# Nanobody design against ribosomal protein bS20

The target is small ribosomal subunit protein bS20 from Chlamydiota.

Target sequence: MISPSNKTLTQKIFMTEEKKKNKRPTAQKRDIRNEKRRVINKSFKSEVRTTMRTFEGAWKNQDKEKTEEILKMVYRMVDKCVKRGIYKPNKAARIKATAYAQCAALAS

Starting nanobody, numbered sequentially along its chain: QVQLQESGGGLVQAGGSLRLSCAVSGITFRKYFLYWYRQAPGKQRELVAIINFFGRATYADSAKGRFTISRDNTKNTVYLQMDNLKPEDTAVYYCNAFNGYNSYWGQGTQVTVSS

Modelled complex:
């Protein structure tokens, strides 16, 4: 027959071990790494979307200077999207070609 | 109401440094690209630097390597650190906020670089 004090100590040890058993250190490190990657990619996709919107706004306003400078950002960001696996190279090429053509039309 | 207020201009000797600030109110600051422009007397206004809301910057050739644009979204403020200043940097410096639809300008701050 286990005494009450012996049972209490045994329960405390088992509950501590059970809590840690739910998430091992290796699995916890992987979960943290996955969450950081997800947040970075979501933030990067949002940056691309906002940059494209701002580019198109400058283009619609016939603001050549802003459009040309934002085009540099578009190129840099679209290339990063390919590097991070967010875009395939063909998609990146189409976005660049369309943006370049829009910007070139302002020169007339 | 939207307000952009530049500050930090003044007189500085060639080779010196200045830090310009532009405090912004009346907009959702983090959703705007921020710009510094300058205009010397008798010249066209020219773009100096752009920073998007993620902190990525683009610079005009005249500013590259000497100027640094930055932003603080908690203070709704954009900065221009200007180093190794030259007499040709003398101009009124303006900040501008643009989100693709709306464009807002400050009143400008004078920067004068003596030889």

All structures are computed, and every verdict on binding comes from a prediction rather than a measurement.

## Contacts across the three loops

Round 1. Binder F54 (CDR2) rests on target S43, S46 and E47, and F98 (CDR3) on target T54, G57, A58 and K66. How does F54→W + F98→L compare with the starting design, our first reference?

Result: Predicted affinity decreases sharply. No reliable pose emerges, and either mutation could be responsible.

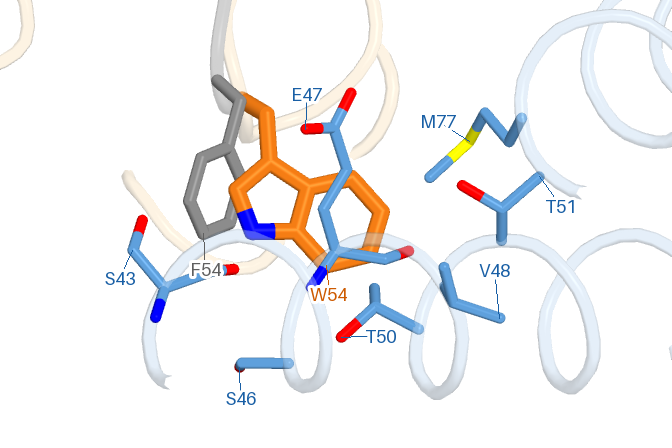
F54→W overlaid on the reference pose near target S43, S46 and E47, with old side chains gray, new ones orange and target residues blue. These views use one predicted model apiece and draw its polar contacts as dashes; some don't hold up in repeat predictions, and the text doesn't count them.

Round 2. Binder N99 only grazes target T54. What does F54→W + F98→W + N99→V do?

Result: The variant scores far below the reference, again without a dependable pose. Two bulky tryptophans may crowd the interface.

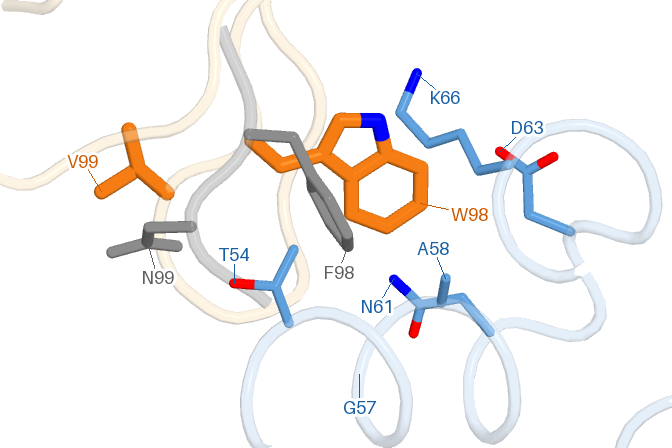
F98→W + N99→V overlaid on the reference pose near target T54, A58 and K66.

Round 3. In CDR1, F33 lies against target T51, T54 and M73, and Y35 against target K66. What follows from F33→L + Y35→K?

Result: The modelled interaction gets much weaker, and its geometry is uncertain. Leucine may cover too little surface, and lysine could repel target K66.

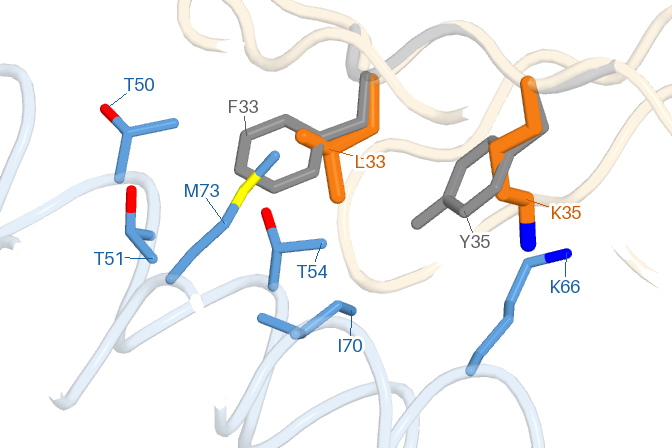
F33→L + Y35→K overlaid on the reference pose near target T51, K66 and M73.

Round 4. Binder R56 (CDR2) forms a salt bridge with target E47 but sits near positively charged target K80. Binder N96 (CDR3) hydrogen-bonds to target K66. How does R56→S + N96→I fare?

Result: It is a far poorer predicted binder, with no trustworthy placement. Isoleucine cannot make the side-chain hydrogen bond, and serine offers little packing.

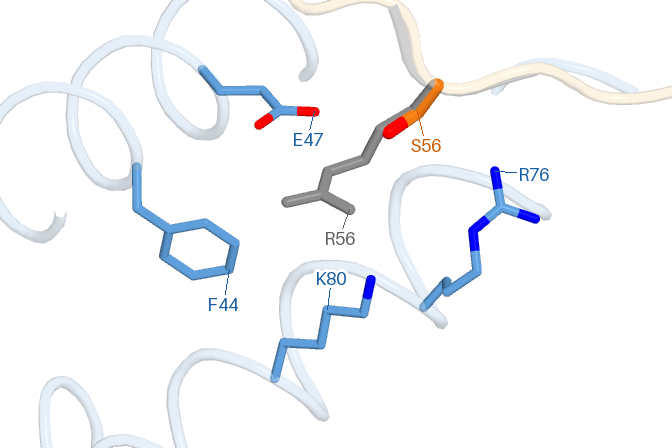
R56→S overlaid on the reference pose near target E47 and K80.

## CDR2 and its neighbours

Round 5. Binder F54 and R56 both touch target E47. What happens with F54→M + R56→F?

Result: Predicted affinity increases greatly, and this becomes the reference. M54 packs against target F44 and E47, and F56 against target R76 and M77. Binder F53 leaves target T50 and gains a backbone hydrogen bond to target E47. Reaching hydrophobic surface and removing a positive charge near target K80 probably outweigh the lost salt bridge, though neither mutation is tested alone.

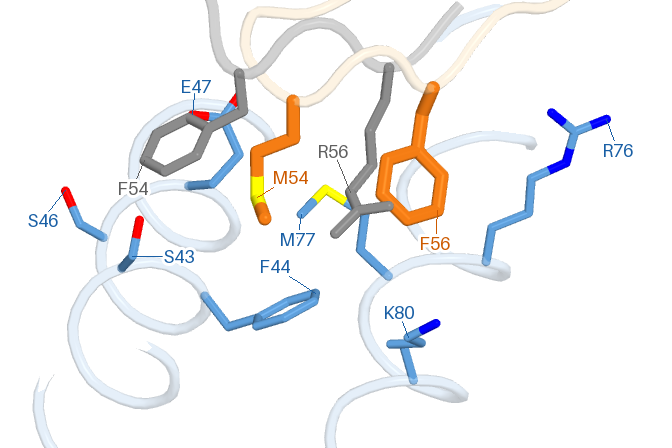
F54→M + R56→F near target F44, E47, R76 and M77.

Round 6. Binder F33 now also touches target I70, F56 lies on target R76 and M77, and T58 hydrogen-bonds to target E69 while contacting K72 and M73. What about F33→V + F56→W + T58→I?

Result: It scores far below the reference and cannot be placed reliably. Valine may leave a gap, tryptophan may be too large, and isoleucine lacks threonine's hydroxyl.

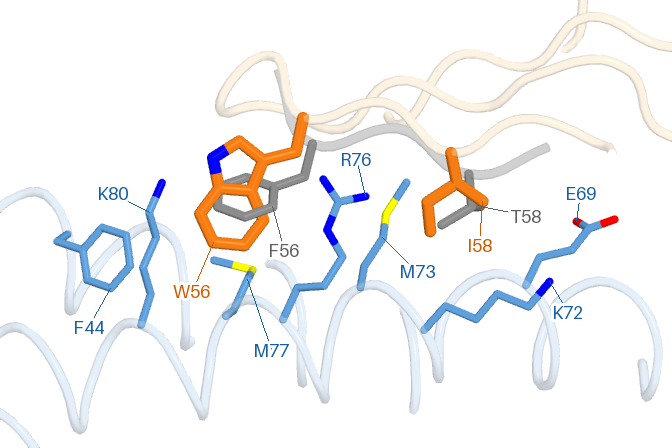
F56→W + T58→I near target E69, M73 and R76.

Round 7. Binder F53 meets target E47 through packing and a backbone hydrogen bond, while G100 (CDR3) brushes target R53, T54 and G57. Does F53→G + G100→A matter?

Result: Predicted affinity is essentially unchanged, so the reference stays. G53 keeps the hydrogen bond, A100 packs on target R53, and framework Y37 adds packing on target K66. The ring at binder position 53 seems dispensable.

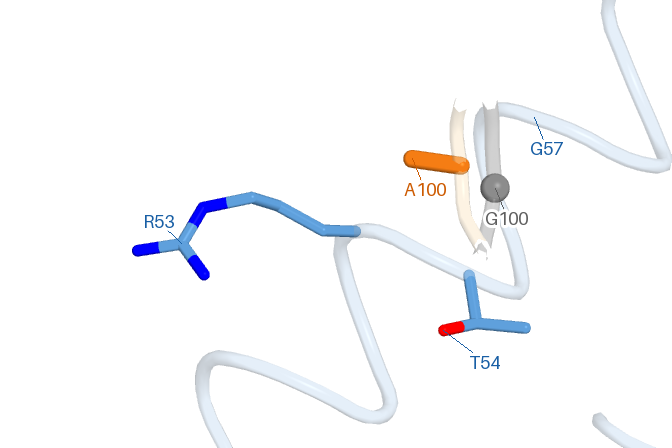
G100→A near target R53, T54 and G57.

## The centre of the interface and its surroundings

Round 8. Binder F33 spans target T51, T54, I70 and M73, whereas Y101 (CDR3) has no stable contact. What comes of F33→I + Y101→D?

Result: The modelled interaction gets much weaker. I33 reaches only target T54, D101 makes no lasting contact, and binder F53 loses its hydrogen bond. Isoleucine is probably too short to bridge the two target helices.

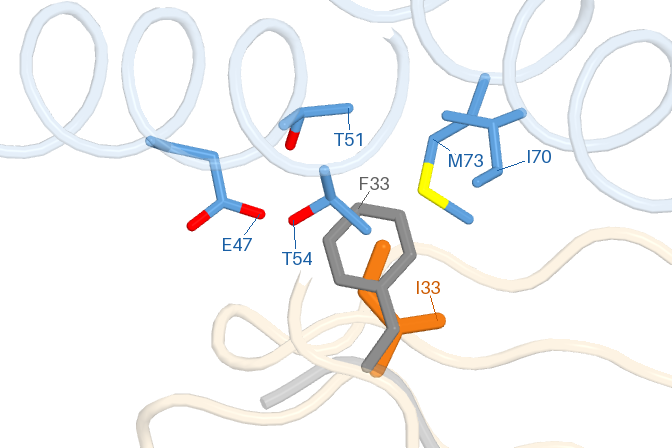
F33→I near target T51, T54, I70 and M73.

Round 9. Binder R30 (CDR1) makes no persistent contact, while F33 and F56 pack as before. Where does R30→T + F33→Y + F56→L land?

Result: It scores far below the reference. Y33 hydrogen-bonds to target E47 and T51 but loses T54 and I70. L56 touches target M73, R76 and K80 but loses M77, and T30 stays uninvolved. Binder F53 trades its hydrogen bond for packing on target T50. The new polar contacts apparently cannot replace the lost packing.

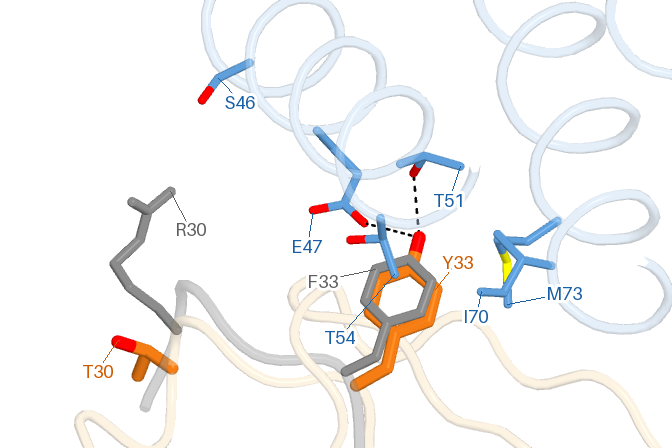
R30→T + F33→Y near target E47, T51 and I70.

Round 10. Binder I50 (CDR2) touches target E69 and M73, F53 touches target E47, and F98 covers target T54, G57, A58 and K66. What is the effect of I50→F + F53→Y + F98→I?

Result: Predicted affinity decreases steeply, with no credible pose. Isoleucine may fit poorly where the flat F98 ring lies, but the other mutations could contribute.

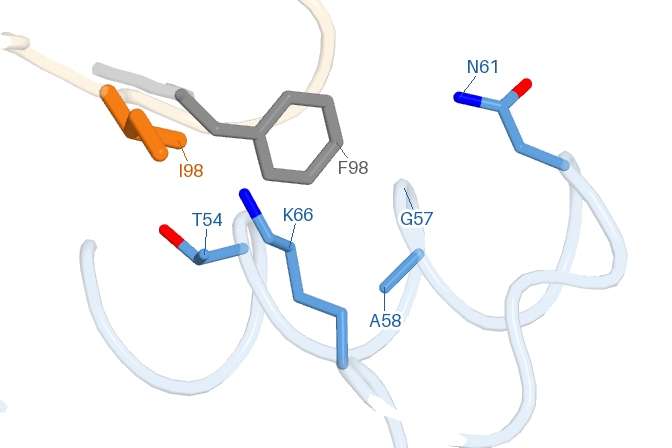
F98→I near target G57, A58 and K66.

Round 11. Binder K31 (CDR1) skims target T50, and the backbone of A57 (CDR2) hydrogen-bonds to target R76. What if both change along with the central F33, in K31→N + F33→I + A57→T?

Result: This is a much poorer predicted binder, and its pose is unresolved. As in round 8, losing the F33 ring is a likely cause.

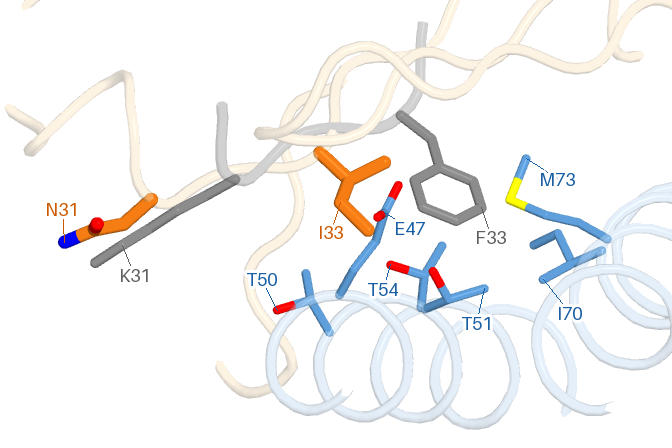
K31→N + F33→I near target T50, T54 and M73.

Round 12. Binder Y35 and F98 both lean on target K66. How does Y35→E + F98→Y perform?

Result: The modelled interaction gets far weaker, leaving no convincing pose. Glutamate could pair with lysine, but this site may favor aromatic packing over added polarity.

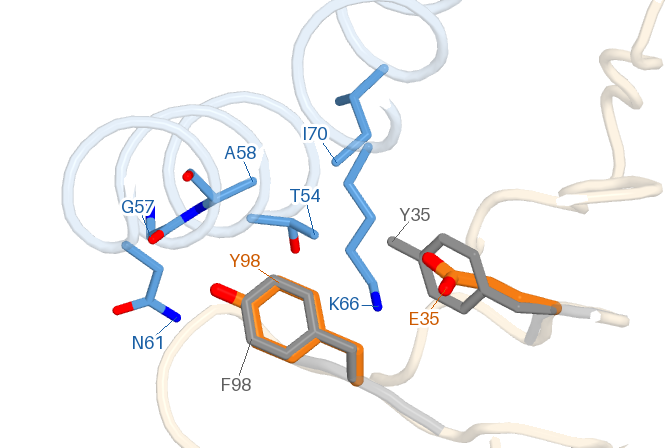
Y35→E + F98→Y overlaid on the reference pose near target A58, K66 and I70.

## The flanks of CDR2 and CDR3

Round 13. Binder Y59 (CDR2) lightly touches target E69 and K72, F56 sits on target R76 and M77, and F98 lies by target A58. What does F56→W + Y59→I + F98→I give?

Result: It scores far below the reference, without a reliable pose. W56 and I98 each appear in earlier low-scoring variants, so either may fit badly.

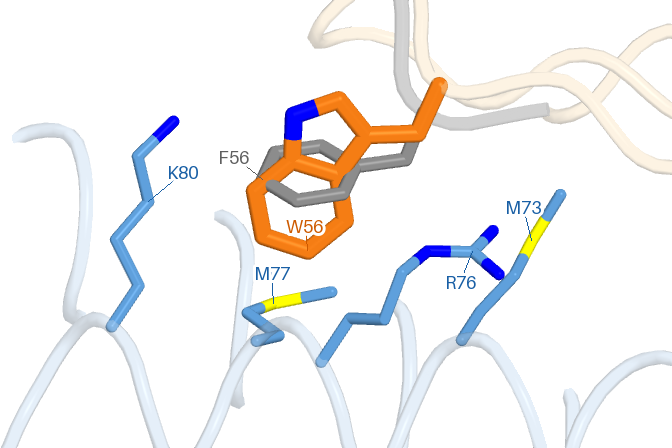
F56→W near target M73, R76, M77 and K80.

Round 14. Binder I51 (CDR2) grazes target M73, and Y59 is similarly peripheral. Does I51→T + Y59→N change anything?

Result: Predicted affinity decreases. The same faint contacts remain, so they do not explain the drop.

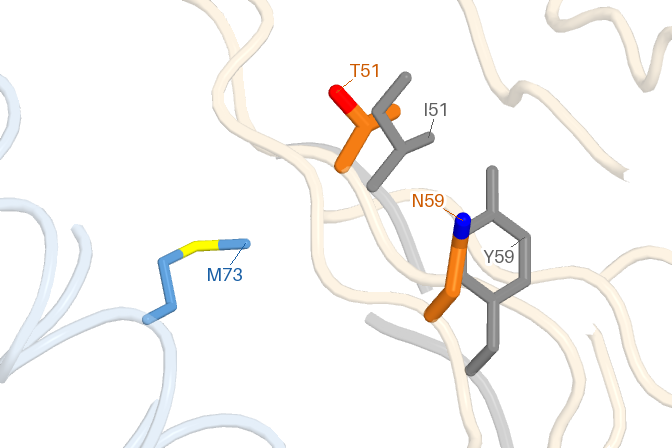
I51→T + Y59→N near target M73.

Round 15. Binder F53, A57 and T58 hydrogen-bond to target E47, R76 and E69, respectively. What happens with F53→G + A57→T + T58→E?

Result: The modelled interaction gets stronger, making this the reference. G53 keeps its bond, and T57 merely brushes target M73 and R76. E58 packs on target K72 and M73 and forms a salt bridge with target R76. Framework L47 loses target E65, and binder F98 loses target G57. An acid plausibly suits this basic patch, but its contribution is not isolated.

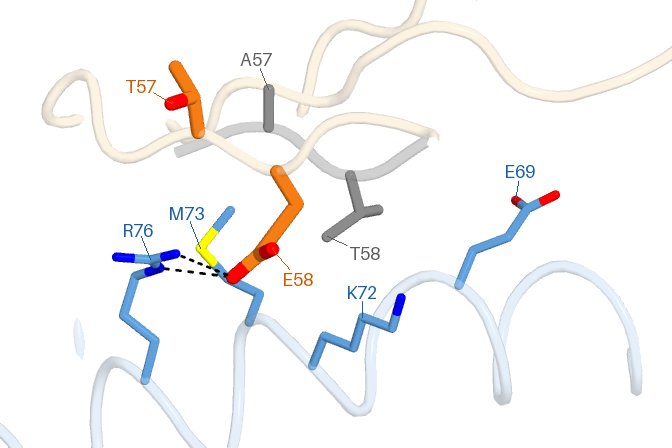
A57→T + T58→E near target K72, M73 and R76.

Round 16. Binder K31 still skims target T50, the G100 backbone now hydrogen-bonds to target N61, and Y101 rests on target G57. How does K31→N + G100→A + Y101→D compare?

Result: It is a poorer predicted binder. N31 and D101 lack stable contacts, and A100 exchanges the hydrogen bond for packing on target R53. Binder L47 and N52 gain hydrogen bonds to target E65 and T51, but binder E58 nears the like-charged target E69. Losing the CDR3 contacts may matter, since A100 is tolerated in round 7, where the reference lacks them.

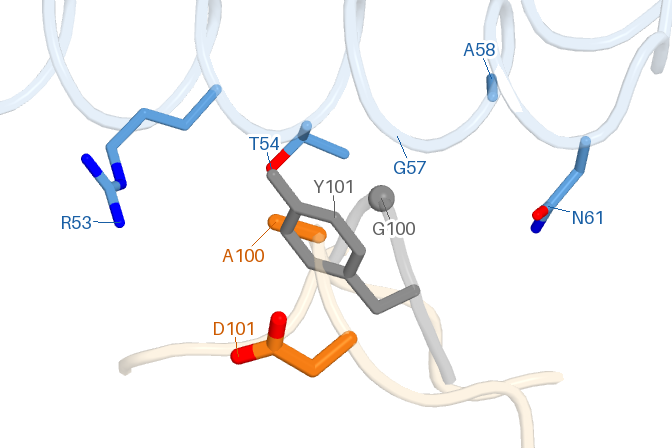
G100→A + Y101→D near target R53, G57 and N61.

Round 17. Binder I50 touches target E69, E58 pairs with target R76, and Y101 touches target G57. What does I50→Q + E58→D + Y101→F do?

Result: Predicted affinity holds about level, and the reference stays. Q50 hydrogen-bonds to the backbone of target E69 and packs on E69 and M73. D58 keeps only target K72, and F101 moves to target R53. Either the new contacts offset the lost salt bridge, or that bridge contributes little.

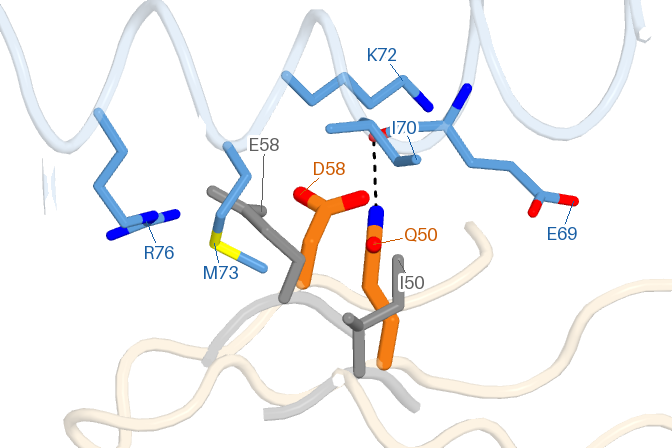
I50→Q + E58→D near target E69, K72 and R76.

## What the target wants

The best design comes from round 15 and carries F53→G + F54→M + R56→F + A57→T + T58→E. It scores far above the start, with a moderately confident predicted interface.

Final sequence: QVQLQESGGGLVQAGGSLRLSCAVSGITFRKYFLYWYRQAPGKQRELVAIINGMGFTEYADSAKGRFTISRDNTKNTVYLQMDNLKPEDTAVYYCNAFNGYNSYWGQGTQVTVSS

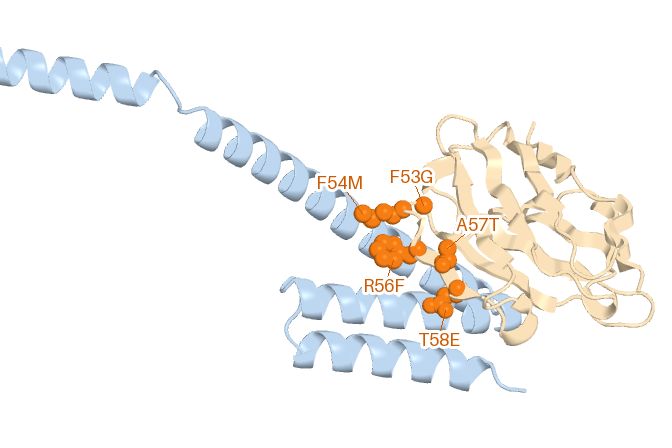
The final complex, with the target pale blue, the binder pale orange and side chains differing from the start as orange spheres.

The predictions favor phenylalanine at binder position 33, bridging target T51, T54, I70 and M73, and at 98, against target T54, A58, K66 and I70. They also favor hydrophobic M54 and F56 together, covering target F44 and M77. Around this core, the preferred design keeps binder Y35, Y37 and N96 on target K66 and places an acid at 58 near target K72 and R76. Binder position 53 appears to need only its backbone, while 50 and 101 accept glutamine and phenylalanine in the combination tested.

The predictions disfavor replacing F33 or F98, tryptophan at binder 54 or 56, a charge at 35, aspartate at 101, and small polar residues at 51 and 59 together. Because every round combines mutations, these single-position preferences remain inferences.